The target is a VOC domain-containing protein from Bacteroidota.

Target sequence: MNLNHLNLSVPDLAAARSFFETYLEFTCVDSKQNEVLSVLHGDNGFILVLMSEKMNREGNHRYPDSFHIGFYLTDEQEVLNKFDQFSSAGLVMEHAPQRIRKVFGFYYMHQNILIEIVCELNEVID

Starting minibinder: MSEEEREFYIRLFLVTLNIFMMGTRRLREAKQAGKLSPEEVAETEKLLGKILDVVIMFYEAIANS

Backbone model:
């Protein structure tokens, strides 16, 4: 059994689509741009659907503080490169990349969604 | 719109969105396997665009209720 897709509601659909395409290697596959939803292809056939939060009958729901989605990069250099990309673009991260147990990485808050960007540490293996 | 009508439109939205997602995935797989001409890709993308129009139509019906 594989996680096939995920639907996330966001306040600013265009900004979220741009963020995931620019920084997280997604490709928007909508045949035309719209203000309702975007369908994005990720790695290994994964699909992310970004929906305008106007679909939420209860309106301005925030994700819980512990809600997050995580991305695994190949190694520490790729994490540093990603951090530099975010920083150079003016994205604000509370902390520089750091080692936490068996991972090395950082966090970024995008539209109340915590993004975890890490790699597994291979120091024990090396 | 009644609560029952709204639930029906939500189900139609979810089904049509699923068909669209499946169609885009199948198109990507066929393109990567070299199974489609550029003309077949363009035709398939046009058909997927019509499905997306239906997805948006159901969403708008829900949002305006």

Every structure, gain, loss and tie described here is computed rather than measured.

## Candidate 1

The binder carrying F13I/L52A/I62Y/S65E is predicted to bind far more weakly than the starting design, which remains the reference. No reliable complex emerges. In the reference, F13 on helix 1 lies against the target's L37 and M51, and L52 on helix 2 meets its D30, while I62 and S65 make no lasting contact. Shrinking the first two may remove needed nonpolar surface, but no single mutation can be blamed.

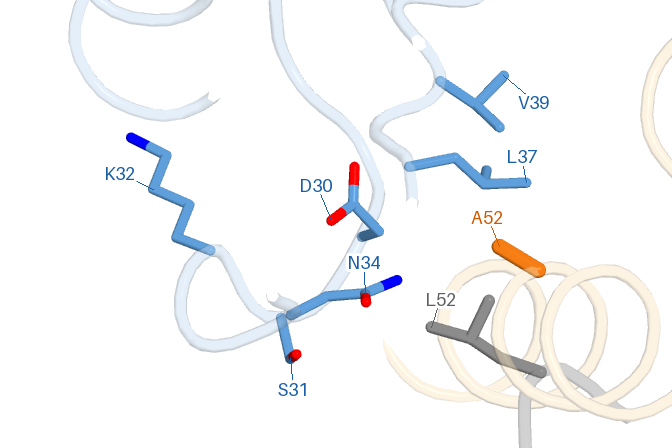
L52A near target D30, K32 and L37, with the old side chain gray, the new one orange and target residues blue. The close-ups each come from a single predicted structure, whose polar contacts are dashed; the description keeps to bonds found in a majority of the models.

## Candidate 2

R6N/L48M/D53N/Y59K is likely very detrimental to binding relative to the reference. The model cannot place this binder with any certainty. Originally R6 rests against the target's R57 despite their like charges, L48 grazes its S31, and D53 forms a salt bridge with its K32. Asparagine cannot keep that charge pair, and lysine brings a charge to where Y59 covered the target's nonpolar V36 and M55. Either could contribute.

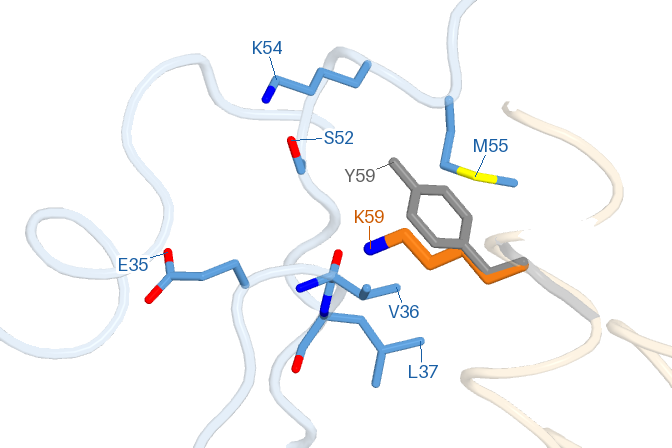
Y59K laid onto the earlier pose, near target V36, L37 and M55.

## Candidate 3

The binder with I56V/Y59F is a stronger predicted hit than the reference, and replaces it. V56 keeps isoleucine's contacts with the target's N34 and V36. F59 keeps target V36 and M55 and adds M51 and S52, while the binder's A63 reaches target K54. Losing the hydroxyl plausibly lets the ring settle into this largely nonpolar patch, although the mutations are not tested apart.

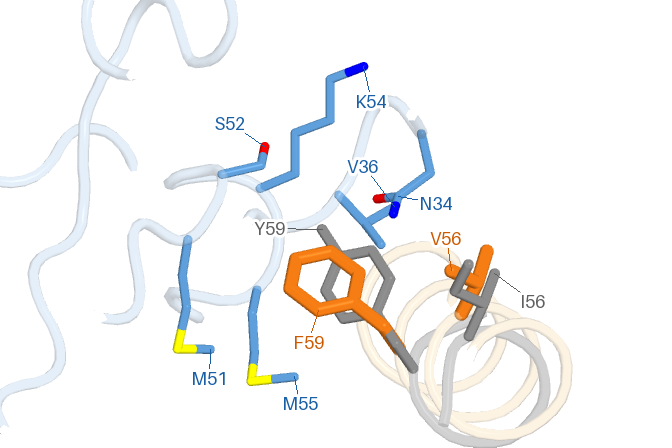
Y59F and I56V beside target N34, V36, M51 and M55.

## Candidate 4

Carrying F13L/M21F, the binder falls far short of the reference in predicted binding. F13 covered the target's L37, M51 and M55, whereas leucine only skims the methionines. Position 21 moves from target V39 and I47 to H5, I47 and V49. Further along helix 1, T24 loses target V29 and its hydrogen bond to H41, and R25 loses its bond to target N4. The rigid ring at 21 may push this end of the helix out of place.

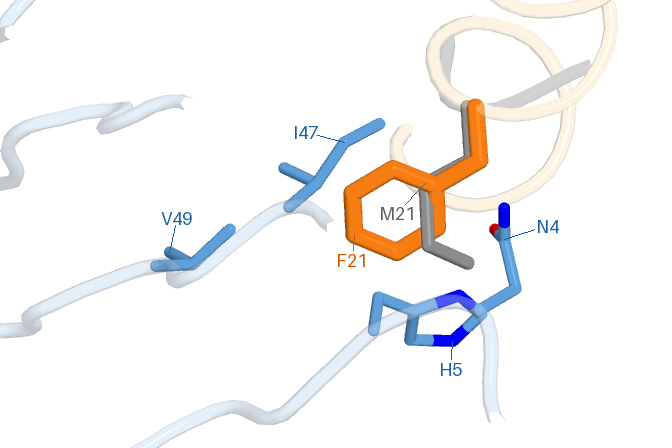
M21F near target H5, I47 and V49, with the old binder laid onto the new pose.

## Candidate 5

F20Y/L52F is likely beneficial for binding, and this candidate becomes the reference. Y20 keeps phenylalanine's contact with the target's V39 and gains hydrogen bonds to the V29 and S31 backbone and the S31 side chain. Where L52 met only target D30, F52 also spreads over S31, K32, N34 and L37. The binder's V56 lets go of target N34. Both rings appear to suit this loop, one offering a hydroxyl to its polar groups and the other a broad face.

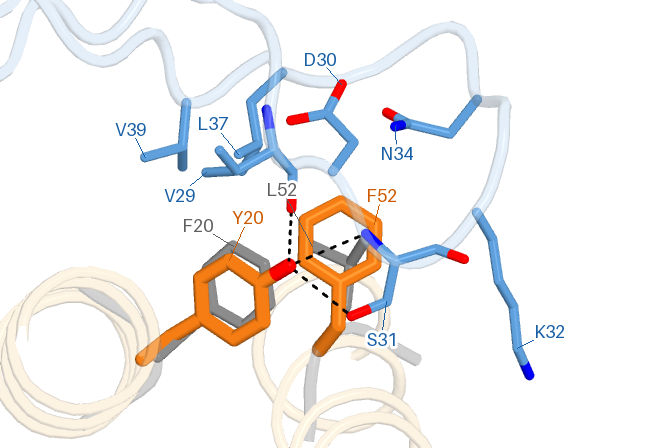
L52F and F20Y beside target V29, D30, S31, K32, N34, L37 and V39.

## Candidate 6

The binder with E45D/E60A is a weaker predicted hit than the reference. Position 45 on helix 2 stays clear of the target, and alanine gives up E60's faint contact with target V36. The binder's Y20 also loses its contacts with target S31, hydrogen bonds included. That may matter more, but the mutated residues' own contacts do not explain it.

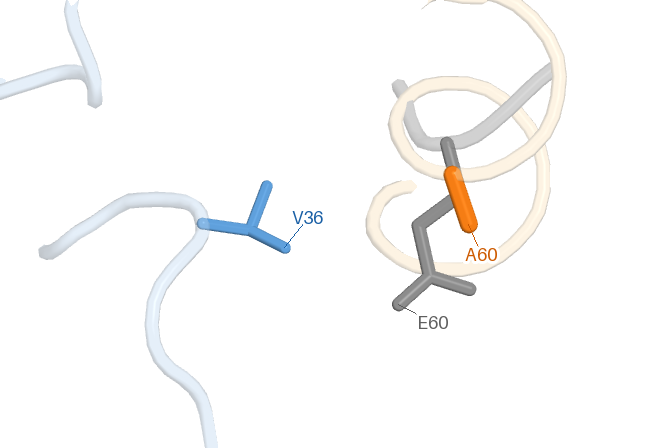
E60A near target V36.

## Candidate 7

With L17A/L48K, the binder is predicted to underperform the reference by a wide margin. It has no dependable docked position. L17 lightly touched the target's N7, L37, V39 and V49, and L48 brushed its S31. Alanine may leave a hollow over these mostly nonpolar residues, so light contacts need not be dispensable, though the new lysine could also be responsible.

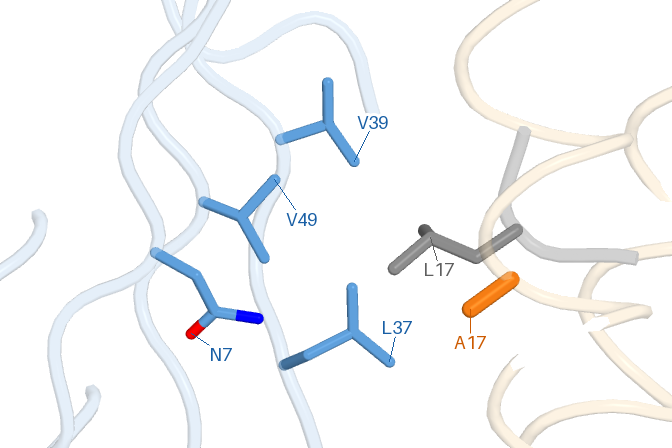
L17A near target N7, L37, V39 and V49.

## Candidate 8

Relative to the reference, R6Y/R25K is likely to weaken binding. Y6 still meets the target's R57 and removes the like-charge pairing, but loses R6's hydrogen bond to the target's M55 backbone. K25 touches target G45 and I47 without arginine's bonds to N4 and the G45 backbone. The binder's Y20 also trades its bonds to target V29 and S31 for one to D30. Arginine's multiple hydrogen-bond donors seem more useful here than charge alone.

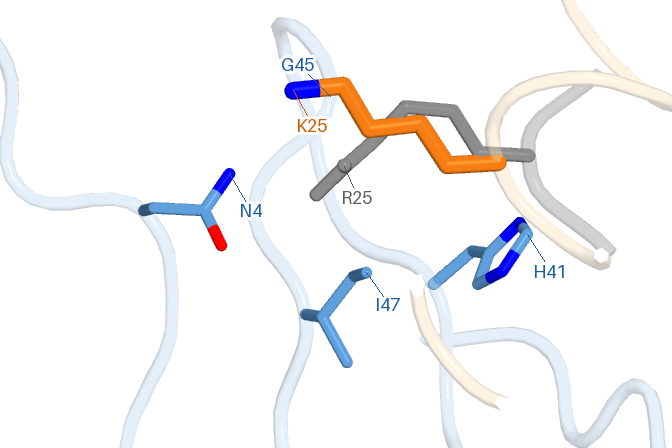
R25K near target N4, H41, G45 and I47.

## Candidate 9

The binder with T24L/R28L is a much weaker predicted hit than the reference. T24 touched the target's V29 and hydrogen-bonded to its H41, and R28 lay against that same histidine. Neither leucine holds a contact, and the binder docks differently. This edge of the site appears to prefer polar partners to extra hydrophobic bulk.

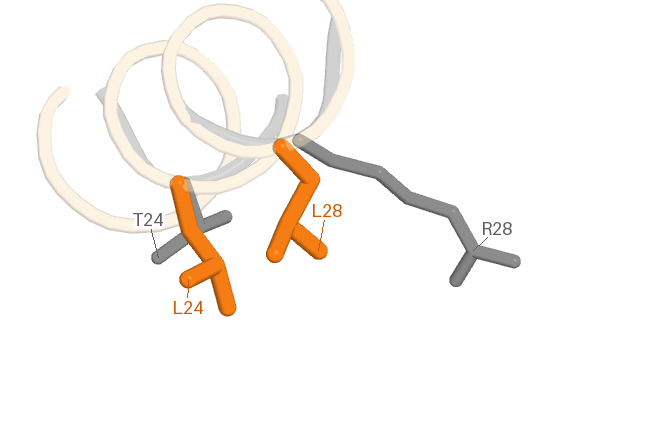
T24L and R28L, with the old binder laid onto the new pose and no target residue close enough to draw.

## Candidate 10

Carrying S2T/E60N, the binder trails the reference in predicted binding. Position 2, in the N-terminal loop, stays off the target, and N60 grazes target V36 as E60 did. The binder's Y20 nevertheless loses its hydrogen bonds to target V29 and S31. The contacts at the mutated sites do not say why.

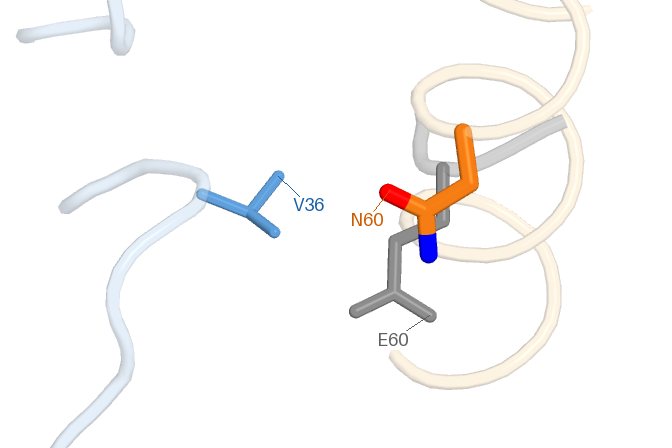
E60N near target V36.

## Candidate 11

E45L/D53N is likely to cost a great deal of binding relative to the reference. Position 45 still makes no contact, but neutral N53 abandons the salt bridge with the target's K32. The binder shifts, and its Y20 loses the bonds to target V29 and S31. Both candidates containing D53N fare badly, suggesting that the charge pair helps position the binder, though neither isolates it.

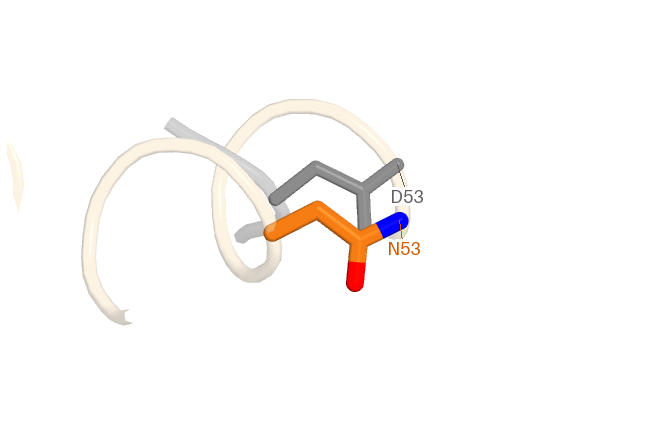
D53N, with the old binder laid onto the new pose and no target residue near enough to draw.

## Candidate 12

The binder with R28E/F59E is a far weaker predicted hit than the reference. E28 only brushes the target's H41, which arginine lay against. E59 keeps target V36 and M55 but loses M51 and S52, and the binder's Y20 again loses its hydrogen bonds. Holding a carboxylate against nonpolar side chains is probably costly, and the charge reversal at 28 may add to that.

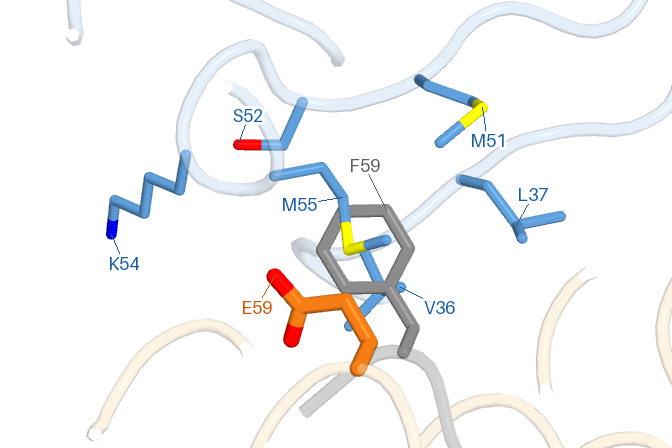
F59E near target V36, M51, S52 and M55.

## Candidate 13

With L17K/R28I/F52K/F59D, the binder is expected to bind far less well than the reference. No trustworthy pose is found. Charges replace L17 near the target's L37 and V49, F52 along its D30–N34 loop, and F59 against its V36 and methionines, while isoleucine replaces the arginine beside target H41. Burying charges is a likely problem, but the effects cannot be separated.

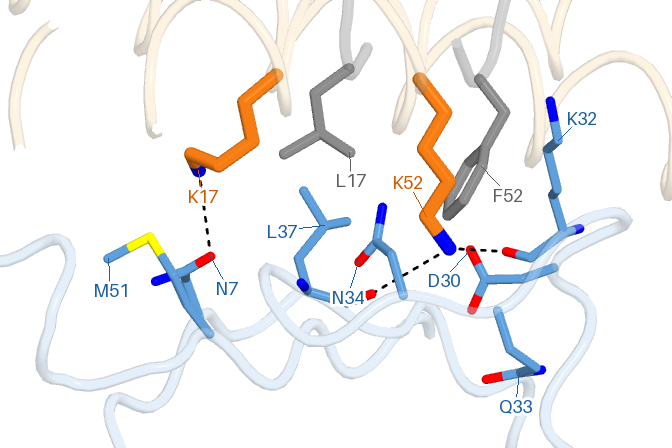
F52K and L17K near target N7, D30, K32, L37 and M51.

## Candidate 14

F13L/T16S/K31R/V56I is likely to improve binding, and this candidate becomes the reference. L13 keeps the target's M55 but gives up L37 and M51, while the binder's L17 now sits firmly against target V49. Restoring I56 preserves the contact with target V36, and binder positions 16 and 31 stay off the target. The binder's Y20 fits less closely against target S31 but keeps its hydrogen bonds.

The contacts do not clearly explain the gain. Since F13L is tolerated here, M21F becomes the likelier culprit in candidate 4, although the backgrounds differ.

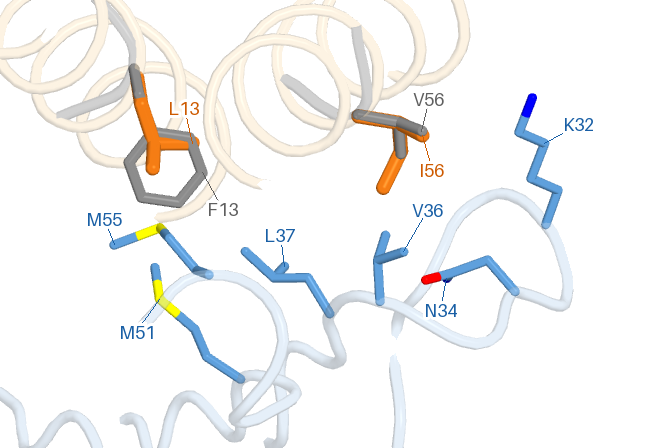
F13L and V56I near target V36, L37, M51 and M55.

## Candidate 15

The binder with M21N/F59M is a weaker predicted hit than the reference. M21 spanned the target's H5, I47 and V49, but the shorter, polar asparagine reaches only I47. M59 keeps most of phenylalanine's partners, exchanging target S52 for L37. Elsewhere, the binder's L13 loses target M55 and its F52 loses target N34. Reduced nonpolar coverage at 21 is a plausible cause, though unproven.

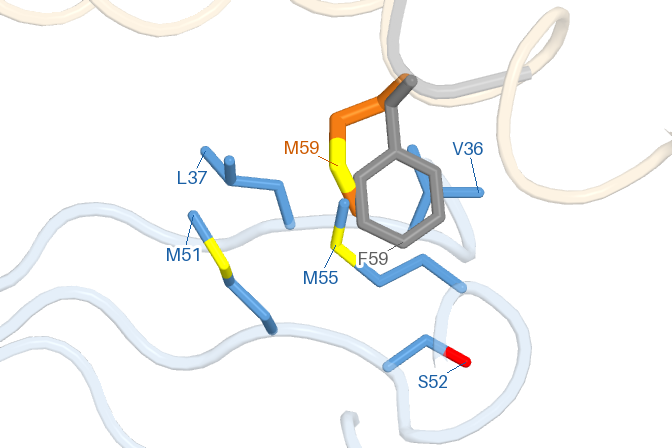
F59M near target V36, L37, M51, S52 and M55.

## Candidate 16

Carrying E3D/F59V, the binder roughly matches the reference in predicted binding, and the reference stays. D3 preserves E3's salt bridge with the target's R57. V59 keeps target V36 and M55, loses M51 and S52, and adds L37. The binder's E60 moves onto target V36 as its F52 leaves target N34. Position 59 therefore seems to need nonpolar character more than a ring.

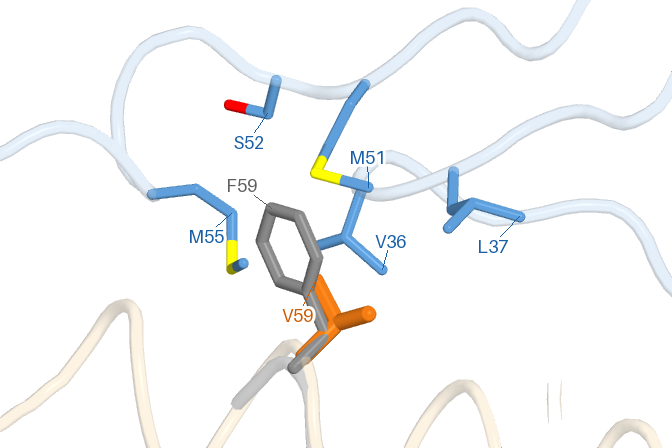
F59V near target V36, L37, M51, S52 and M55.

## Candidate 17

Relative to the reference, L13Y/L17P is likely very harmful to binding. The model finds no convincing complex. L13 had met the target's M55, and L17 its L37 and V49. Proline lacks the backbone NH that a helix needs and may distort helix 1 in the middle of the interface, while tyrosine adds a hydroxyl to a nonpolar area.

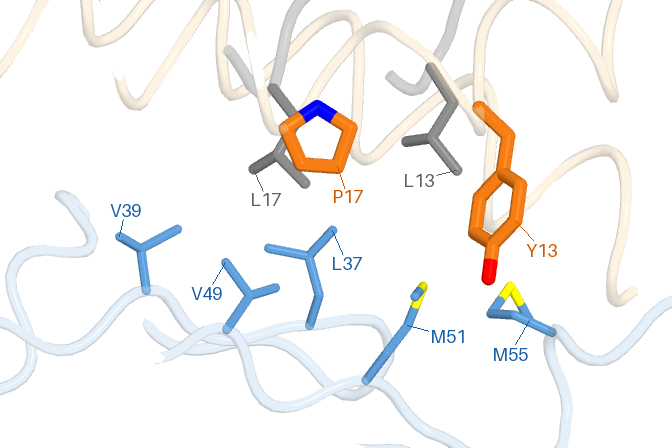
L17P and L13Y near target L37, V49, M51 and M55.

## Candidate 18

The binder with R28Q/E60F is a much weaker predicted hit than the reference. Q28 loses arginine's contact with the target's H41, F60 loses glutamate's slight contact with target V36, and the binder adopts another pose. Every replacement at 28 or 60 accompanies a decline, but always alongside other mutations.

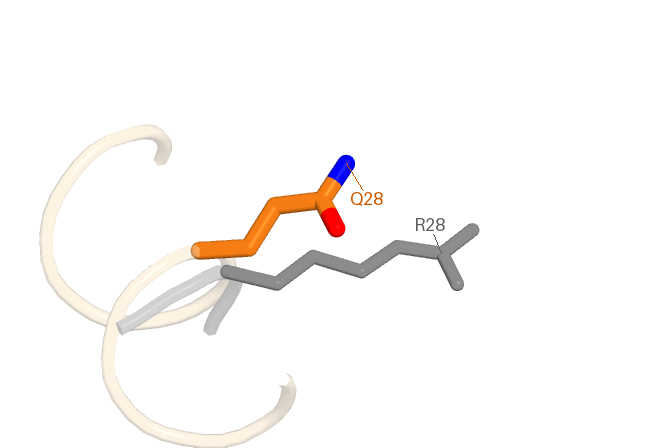
R28Q, with the old binder laid onto the new pose and no target residue within drawing range.

## What the predictions favor

Candidate 14 is the best design, with a confidently modelled interface and far better predicted binding than the start. Its net mutations are F13L/T16S/F20Y/K31R/L52F/Y59F.

Final sequence: MSEEEREFYIRLLLVSLNIYMMGTRRLREARQAGKLSPEEVAETEKLLGKIFDVVIMFFEAIANS

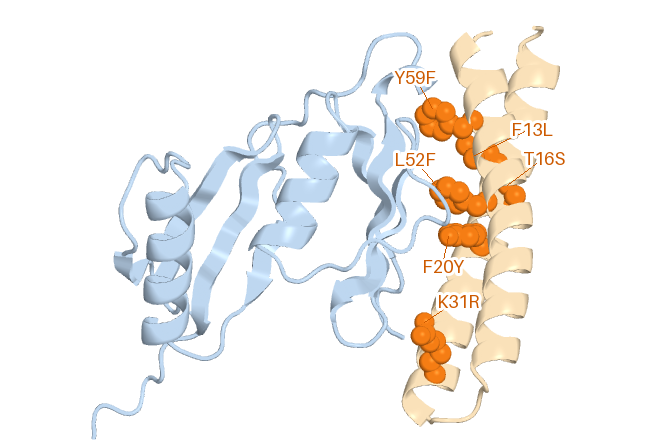
The final complex, with the target pale blue, the binder pale orange and side chains that differ from the start as orange spheres.

The predictions favor a nonpolar center. On helix 1, L13 covers the target's M55, L17 its L37 and V49, and flexible M21 its H5, I47 and V49. On helix 2, F52 gives the target's D30–N34 loop a broad ring, isoleucine or valine at 56 meets its V36, and position 59 suits phenylalanine, or apparently valine, against its V36 and M55.

Around that center, they favor specific polar partners. The binder's Y20 hydrogen-bonds to target V29 and S31, T24 and R28 engage target H41, and R25 bonds to target N4 and G45. D53 pairs with target K32, an acid at binder position 3 pairs with target R57, and R6 bonds to the target's M55 backbone.

They disfavor charges at binder positions 17, 52 and 59, alanine or proline at 17, phenylalanine or asparagine at 21, and the loss of T24, R25, R28 or D53. Even peripheral changes, such as those involving E60, can coincide with broken Y20 hydrogen bonds. Because every candidate combines mutations, each of these preferences is an inference.